The target is a DUF1934 domain-containing protein from Lapidilactobacillus.

Target sequence: MVPHTAIQVQLTTKIDQGGVIETHQFTETGELTQKGTTLYLRYQEHQGEQPAVPVTFKLQTDQLLLTRGTTELRSQLLFQEQQTTTGQYQTVYGNLALTTQTTKFQVELDLPHLTGQIAVDYQLFSGDNLLGKYELRLIFNK

Starting binder: MISAEELLARIRAALESDGGEALEFFFEFLYFGNPEVARAFEPEIRELVREAMERERRRRRRR

Computed backbone of the complex, before any changes:
């Protein structure tokens, strides 16, 4: 059992919603935990003066679960290469059903050196409505 | 779990009955929410807020 290990996290997400392109980038200090074949990466995400948002990446063989937020406003997105998966966005007015279509899923790990890279391309839907296209790139290192 | 249409309908109903709490959620959803999801709904939610504010303004001036 690997103890909680401090790491640096760089997360870049390119967002394409209706042709409008945005790039969001975060650099944070986080924790890496390995339990069996599951890898957990946790950090607090900061955007300006806003309260920090807890983020967890749960990486397993052939899938990645991204959880962002707290009980009153929380998203959960599951990524599996070339798969359509269900996710949700929990709000005080209800849990919005989401569909994720993953078109790229690449993971490169060097855990003895506490480094890794995750690349996920996906589309997000609510029902038949495309919400956007996303390119998620995460790099972690000690 | 609910659809986007149902979520927007619940936000509209909340704006009609208790606009203060619904406005607080609206700002939390847009600024503290997951940007991949929240910003896709920003135009719809802003229009719902605009409609509620116009309705409240008209209600206050009716006799």
């Amino acid at each position: 059992m690997v103890p909680h290990t401090a790491i640096q996290v760089q997360l870049t997400t390119k967002i394409d919603q209706g042709g409008v392109i945005e790039t969001h980038q975060f650099t944070e200090t986080g924790e890496l935990t390995q339990k069996g074949t599951t890898l957990y990466l946790r950090y607090q995400e900061h955007q300006g003066e806003q309260p920090a948002v807890p983020v967890t990446f749960k990486l397993q063989t052939d899938q990645l679960l991204l959880t962002r937020g707290t009980t009153e406003l929380r998203s959960q997105l599951l990524f599996q290469e070339q798969q359509t998966t269900t996710g949700q966005y929990q709000t005080v007015y209800g849990n919005l059903a989401l569909t994720t279509q993953t078109t790229k899923f690449q993971v490169e790990l060097d855990l003895p050196h506490l480094t890794g890279q995750i690349a996920v391309d996906y589309q997000l839907f609510s029902g038949d409505n495309l919400l956007g296209k996303y390119e998620l790139r995460l790099i972690f290192n000690k | 779990m609910i659809s986007a249409e149902e979520l927007l309908a619940r936000i509209r109903a909340a704006l009609e009955s208790d606009g203060g709490e619904a406005l607080e959620f609206f700002f939390e959803f847009l600024y503290f929410g997951n940007p991949e999801v929240a910003r896709a709904f920003e135009p719809e939610i802003r229009e719902l807020v605009r409609e509620a504010m116009e309705r409240e303004r008209r209600r206050r001036r009716r006799r």

All structures and binding changes here are a model's predictions, not experimental observations.

The first mutant is A40E, and it is a much poorer predicted binder than the starting design. The binder's Ala40, in helix 3, rests against target Leu131, whereas the glutamate version has no reliable bound structure. A larger, charged side chain is probably hard to fit beside that leucine, so the starting design remains the baseline.

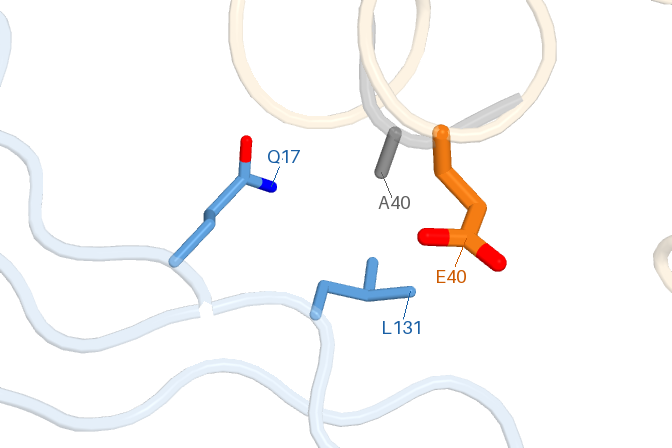
A40E near target Gln17 and Leu131, with the old side chain in gray, the new one in orange and target residues in blue. Here and below, any dashes link polar atoms that lie close in one sampled model; the text goes by what most predictions agree on, which may be fewer bonds.

L7W, in helix 1, gives a better predicted binder. Leu7 lies against target Tyr93 and Leu96. Tryptophan keeps both contacts, extends to Gly94 and Thr91, and hydrogen-bonds to Thr91. The indole seems to suit this patch because it combines a broad nonpolar face with an NH donor. Trp7 joins the baseline.

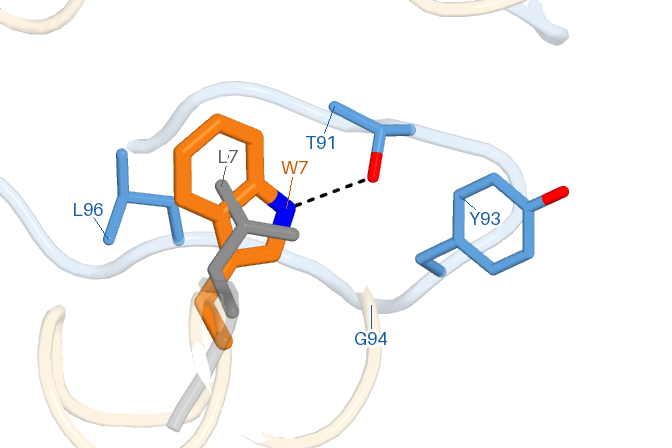
L7W with target Thr91, Tyr93, Gly94 and Leu96.

With E28I/G33D/E36K/A40G, the design is a much poorer predicted binder, and the model cannot place it convincingly. In the baseline, Glu28 only grazes target Leu73, Gly33 makes a backbone hydrogen bond to target Arg68, and Ala40 touches target Leu131. Glu36 sits against target Thr13, Ile15 and Tyr134. Reversing its charge could hurt, as could putting a flexible glycine in helix 3, but the four effects can't be separated.

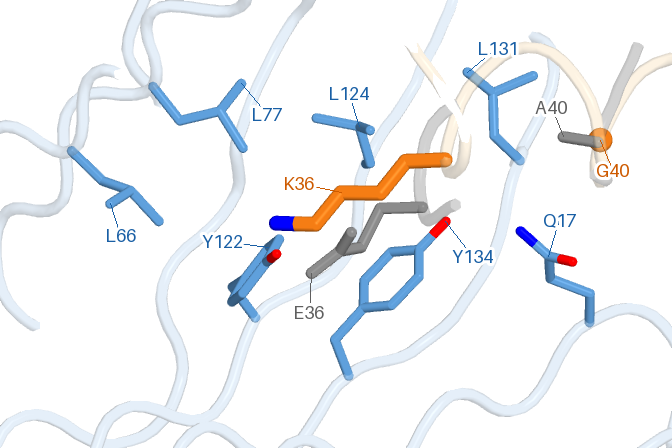
E36K and A40G overlaid on the earlier pose, near target Gln17, Tyr122, Leu131 and Tyr134.

A40L also makes a much poorer predicted binder. Leucine keeps the alanine's contact with target Leu131 and adds packing and a backbone hydrogen bond with target Gln17. Meanwhile, the binder's Glu36 gains a hydrogen bond to target Thr13 but loses its bond to Gln17 and its contact with Ile15. My reading is that the extra bulk disturbs how helix 3 sits.

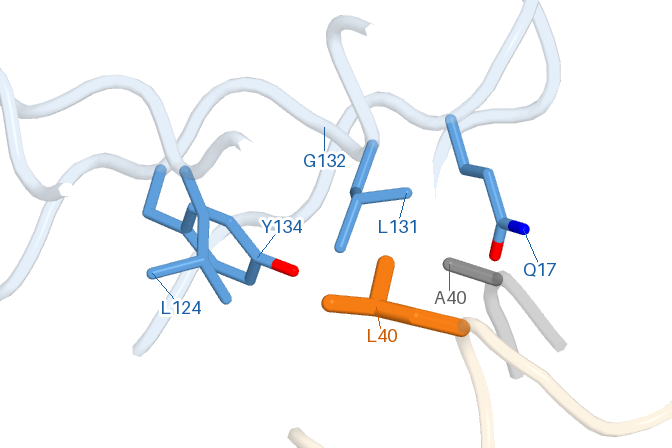
A40L among target Gln17, Leu124, Leu131 and Tyr134.

The helix 2 mutant E28L is a far poorer predicted binder, with no dependable docking arrangement. Glu28 hardly reaches target Leu73, so its contacts don't explain a loss this large. Placing a nonpolar residue near that leucine brings no predicted benefit here.

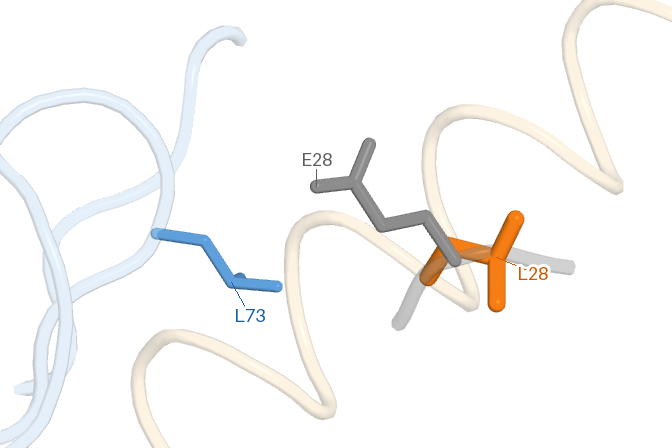
E28L superimposed on the earlier pose, beside target Leu73.

Next is F32N/R39E, a better predicted binder. Phe32, in the loop before helix 3, leans on target Gln50, while asparagine only brushes Gln50, Pro51, Val53 and Leu73. At binder position 39, arginine's salt bridge to target Glu22 gives way to a glutamate that hydrogen-bonds to target His24, despite sitting near Glu22's like charge. These contacts don't readily explain the gain, and neither mutation can take sole credit. Both go into the baseline.

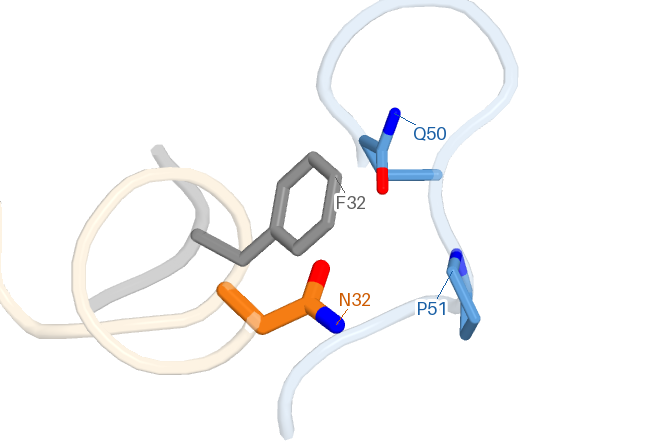
F32N next to target Gln50 and Pro51.

Applied to that baseline, E39V yields a poorer predicted binder. Valine removes the like-charge pairing with target Glu22, packs against Ile15 and makes a backbone hydrogen bond to Gln17, but it gives up the bond to His24. The binder's Asn34 also loses its packing on target Ser75 and its backbone bond to Tyr89. In this setting, the losses may outweigh the new contacts.

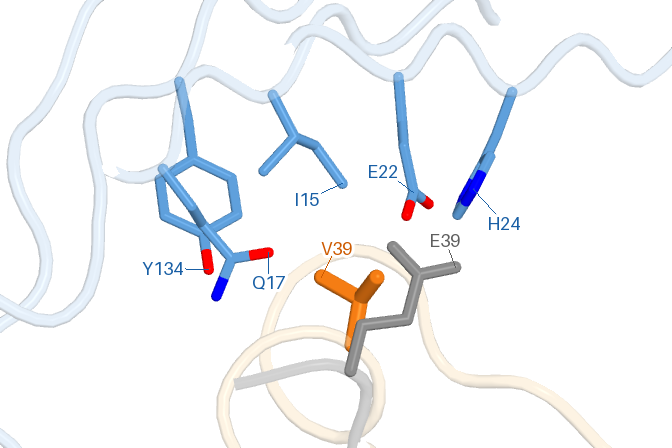
E39V with target Ile15, Gln17, Glu22 and His24.

A22E/Y31F/E39L/F41Y comes out as a much poorer predicted binder. Ala22 and Tyr31 are marginal contacts for target Tyr93 and Gln50, respectively, and their replacements make no consistent contact. Leu39 lies against target His24 without glutamate's hydrogen bond, and Tyr41 touches target Leu96 and Leu131 as phenylalanine does. The binder's Phe25 also loses target Thr91 and Val92. An added hydroxyl among leucines could be costly, though no single cause is isolated.

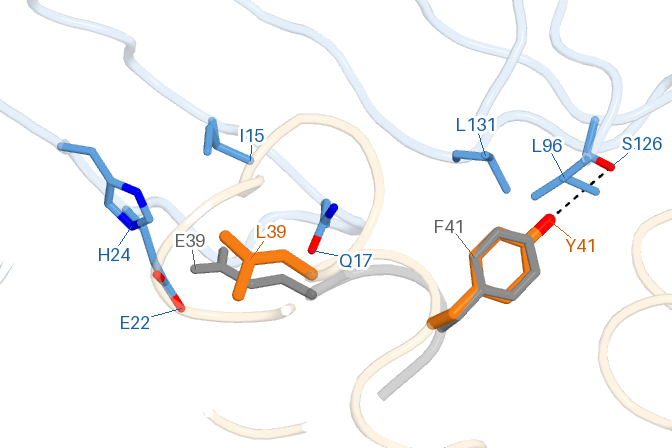
E39L and F41Y near target His24, Leu96 and Leu131.

E36Y, near the start of helix 3, is a poorer predicted binder. In the current baseline, Glu36 forms a salt bridge with target Arg68, a hydrogen bond with Tyr122 and a backbone bond with Tyr134. Tyrosine loses these, although it still packs on target Thr13, Ile15 and Tyr134 and adds His24. Aromatic surface apparently can't substitute for a carboxylate here.

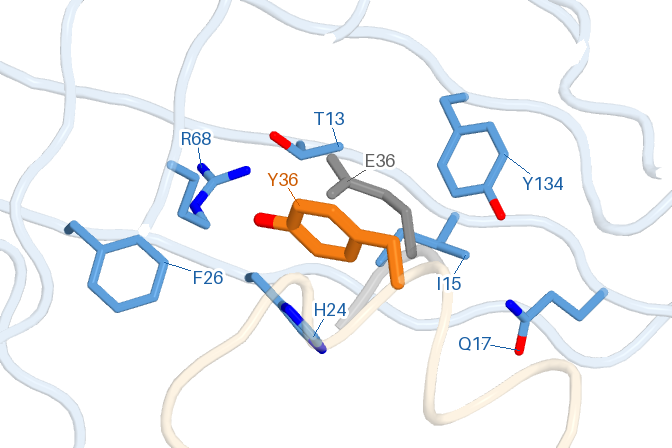
E36Y among target Thr13, Ile15, His24, Arg68 and Tyr134.

The combination A4Q/N32T/P35Q/E39F is a far poorer predicted binder, even though each new side chain finds a partner. Gln4 hydrogen-bonds to target Ser126 and Asn129, Thr32 touches target Gln50, and Gln35 bonds to target Gln47. Phe39 trades the bond to target His24 for packing on Ile15 and Glu22. However, the binder's Asn34 loses its backbone bond to target Tyr89, and Phe25 loses target Thr91. Removing Pro35 might loosen the start of helix 3, but that change isn't tested alone.

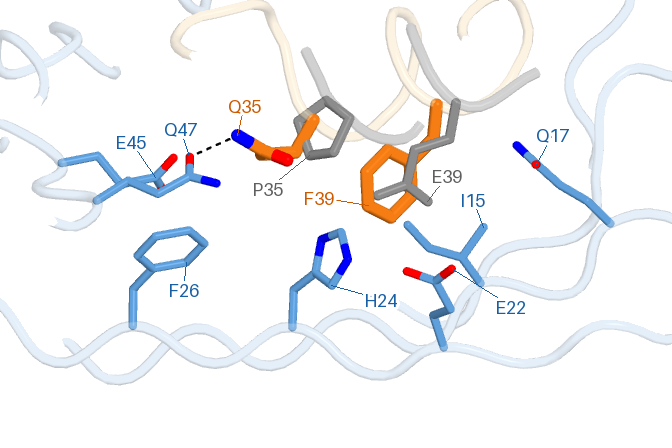
E39F and P35Q with target Ile15, Glu22, His24 and Gln47.

E36D leaves predicted binding about the same. The shorter acid keeps its packing on target Ile15 and Tyr134 and its backbone bonds to Gln17 and Tyr134, but no longer reaches Thr13, Arg68 or Tyr122. The binder's Asn34 and Pro35 pick up contacts with Arg68, and Val37 gains target Leu98, which may compensate. The baseline keeps Glu36.

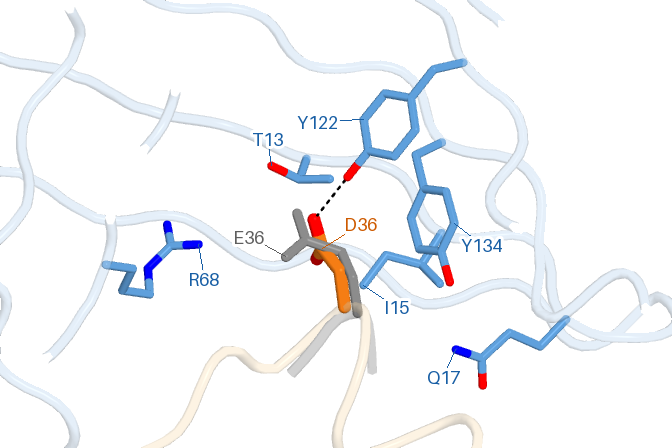
E36D near target Thr13, Ile15, Arg68, Tyr122 and Tyr134.

A40L, now on the baseline containing Asn32 and Glu39, again gives a much poorer predicted binder. This time leucine reaches target Leu98 as well as Leu131, but the binder's Glu36 once more loses target Ile15. Seeing that loss in both backgrounds supports the idea that this spot has room for little more than a methyl group.

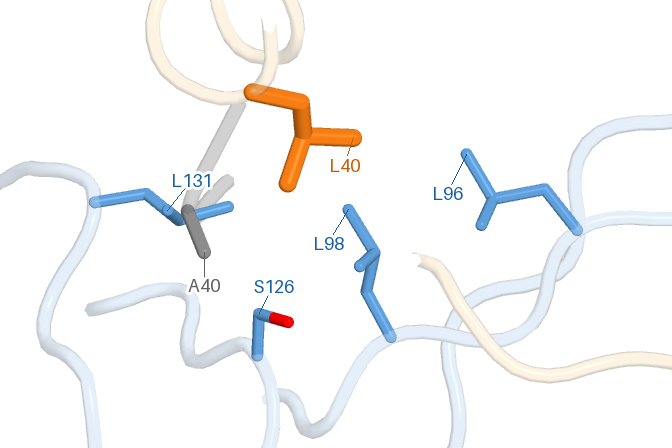
A40L with the old binder laid onto the new pose, near target Leu96, Leu98 and Leu131.

For N34D/A40L, the result is a much poorer predicted binder that lacks a credible complex. Baseline Asn34 nestles among target Arg68, Ser75 and Tyr89, hydrogen-bonding to the last two, and Ala40 touches target Leu131. Since A40L is very damaging by itself, this mutant says little about aspartate at position 34.

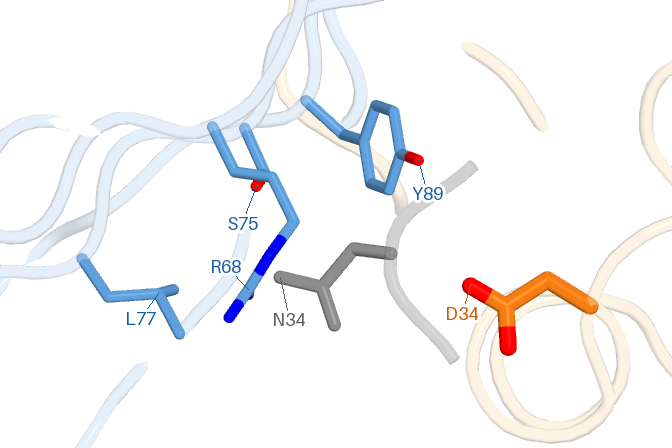
N34D placed on the earlier pose, with target Arg68, Ser75, Leu77 and Tyr89.

E28D/F41S produces a far poorer predicted binder, and its placement on the target is uncertain. Glu28 only skims target Leu73, while Phe41 covers target Leu96 and Leu131. Replacing that ring with a small polar serine would plausibly leave a hydrophobic gap. Still, E28L shows that position 28 is sensitive too, so either mutation could be responsible.

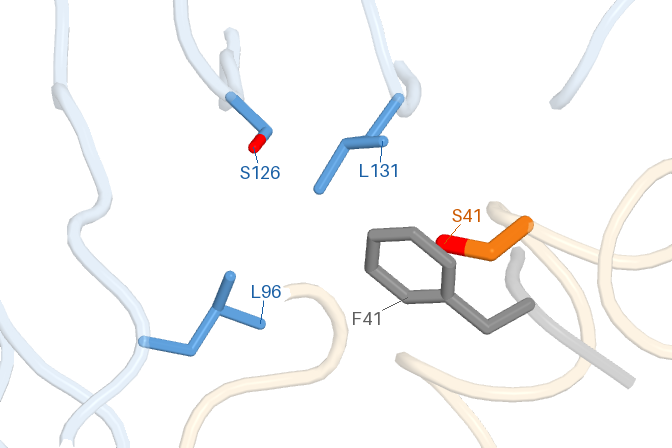
F41S overlaid on the earlier pose, near target Leu96, Ser126 and Leu131.

E28R/N34D/E36D/E39V is a better predicted binder. Arg28 stays peripheral, just reaching target Glu72 and Leu73. Asp34 keeps asparagine's hydrogen bonds to target Ser75 and Tyr89 and adds a salt bridge to Arg68. Asp36 pairs with Arg68 as glutamate does, and hydrogen-bonds to target Thr13 and His24 in place of Tyr122. Val39 swaps the bond to His24 for packing on target Ile15, Gln17 and His24, plus a backbone bond to Gln17.

Alone, E36D is neutral and E39V is unfavorable, so context matters. Perhaps two short acids around Arg68 secure the loop while Asp36 takes over the His24 bond, although none of the four mutations can be credited individually. All four enter the baseline.

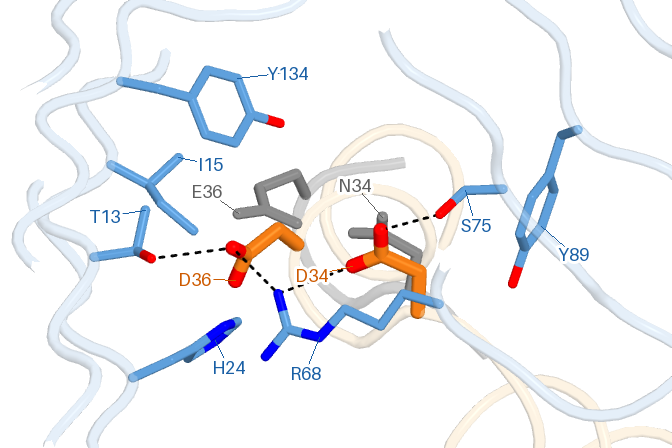
E36D and N34D with target Thr13, His24, Arg68, Ser75, Tyr89 and Tyr134.

D34E makes the design a much poorer predicted binder. Glutamate preserves the salt bridge to target Arg68 and the hydrogen bond to Ser75, but loses both the packing and the backbone bond with Tyr89. The charge is unchanged, so the likely problem is length: one extra methylene seems enough to spoil the loop's fit.

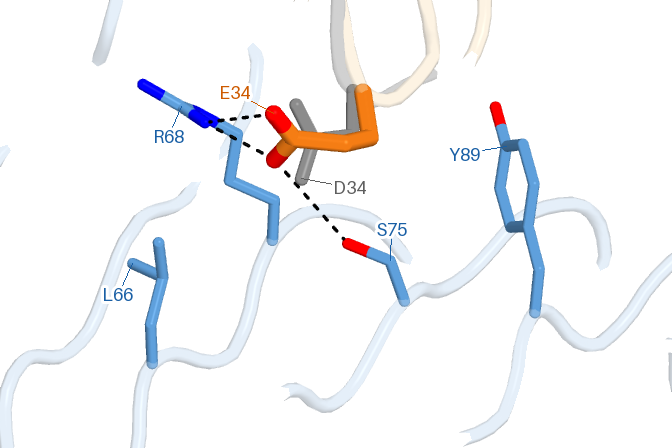
D34E among target Leu66, Arg68, Ser75 and Tyr89.

With S3T/E21R, predicted binding is essentially unchanged. Thr3, like serine, scarcely touches target Leu96, and Arg21 just reaches target Tyr93 where glutamate has no stable partner. Both sit in loops at the fringe of the interface, which may explain the tolerance. Neither is carried forward.

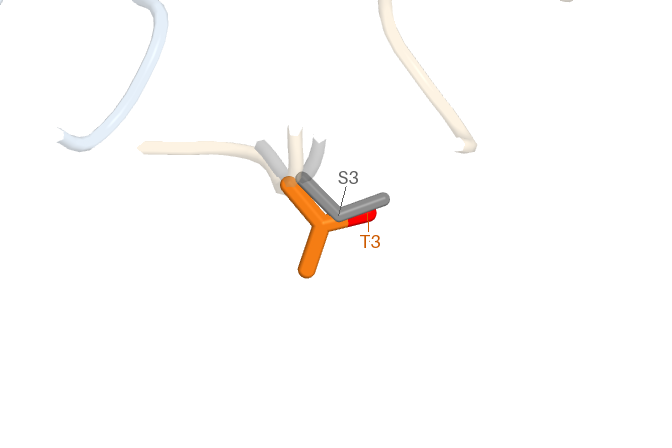
S3T, with no target residue close enough to be drawn.

W7F/A14M/V37I/A40L turns out to be a far poorer predicted binder. Phe7 lacks tryptophan's hydrogen bond to target Thr91 and its contact with Leu96, while Met14 touches target Tyr93 just as alanine does. Ile37 keeps target Tyr89 but loses Leu98. Leu40 spreads onto target Gln17 and Tyr134, and the binder's Phe41 loses target Leu98 and Leu131. Crowding at position 40 could account for the drop, so the cost of the other mutations is unknown.

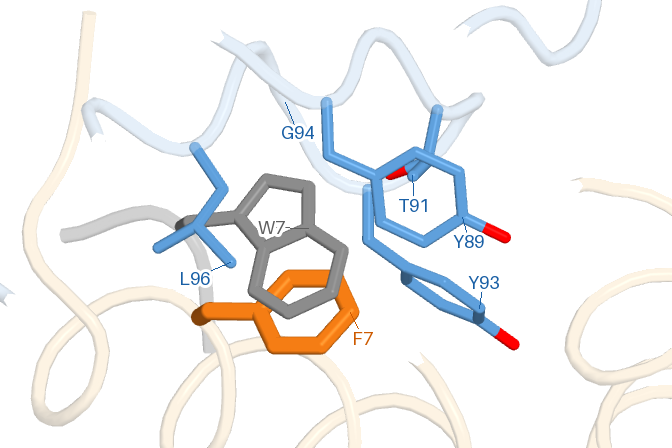
W7F near target Thr91, Tyr93 and Leu96.

Y31F/D34Y is a much poorer predicted binder. Phe31 keeps target Gln50 but drops Gln47. Tyr34 abandons aspartate's network with target Arg68, Ser75 and Tyr89 and lies against His24 and Gln47 instead, while the binder's Asp36 loses target Thr13 and Ile15. Given the D34E result, an oversized side chain at 34 is the likelier cause, though Y31F may contribute.

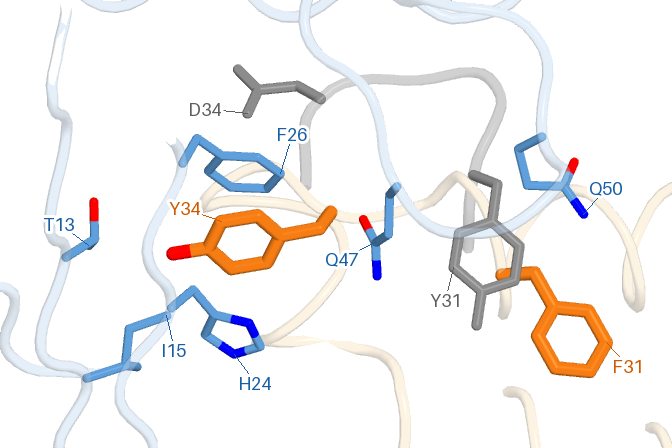
D34Y and Y31F with the old binder laid onto the new pose, near target His24, Gln47 and Gln50.

The best design is therefore the baseline set by E28R/N34D/E36D/E39V, which differs from the start by L7W/E28R/F32N/N34D/E36D/R39V. It is a much better predicted binder than the starting design, and its interface is modelled with confidence.

Final binder: MISAEEWLARIRAALESDGGEALEFFFRFLYNGDPDVAVAFEPEIRELVREAMERERRRRRRR

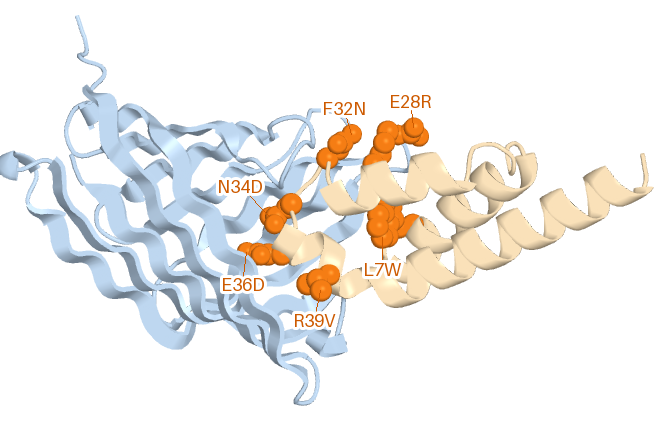
The final complex, with the target in pale blue, the binder in pale orange and the side chains that differ from the start as orange spheres.

For this target, the predictions favor tryptophan at binder position 7, covering target Tyr93 and Leu96 and hydrogen-bonding to Thr91. The binder's Arg10, Ile11, Ala14 and Phe25 surround Tyr93, and the backbone of Ile2 pairs with target Asn95 and Ala97. Around target Arg68, the favored arrangement is a short polar residue at binder position 34 and an acid at 36, with aspartate at both in the best design. Along helix 3, the models support keeping Ala40 small and Val37 and Phe41 nonpolar, facing target Tyr89, Leu96, Leu98 and Leu131. Val39 is favored only alongside its companion mutations.

The predictions argue against longer side chains at binder position 34, tyrosine at 36, leucine or glutamate at 40, and leucine at 28. Extra contacts at a mutated residue are a poor guide here, especially when the neighboring residues from 34 to 41 lose their own.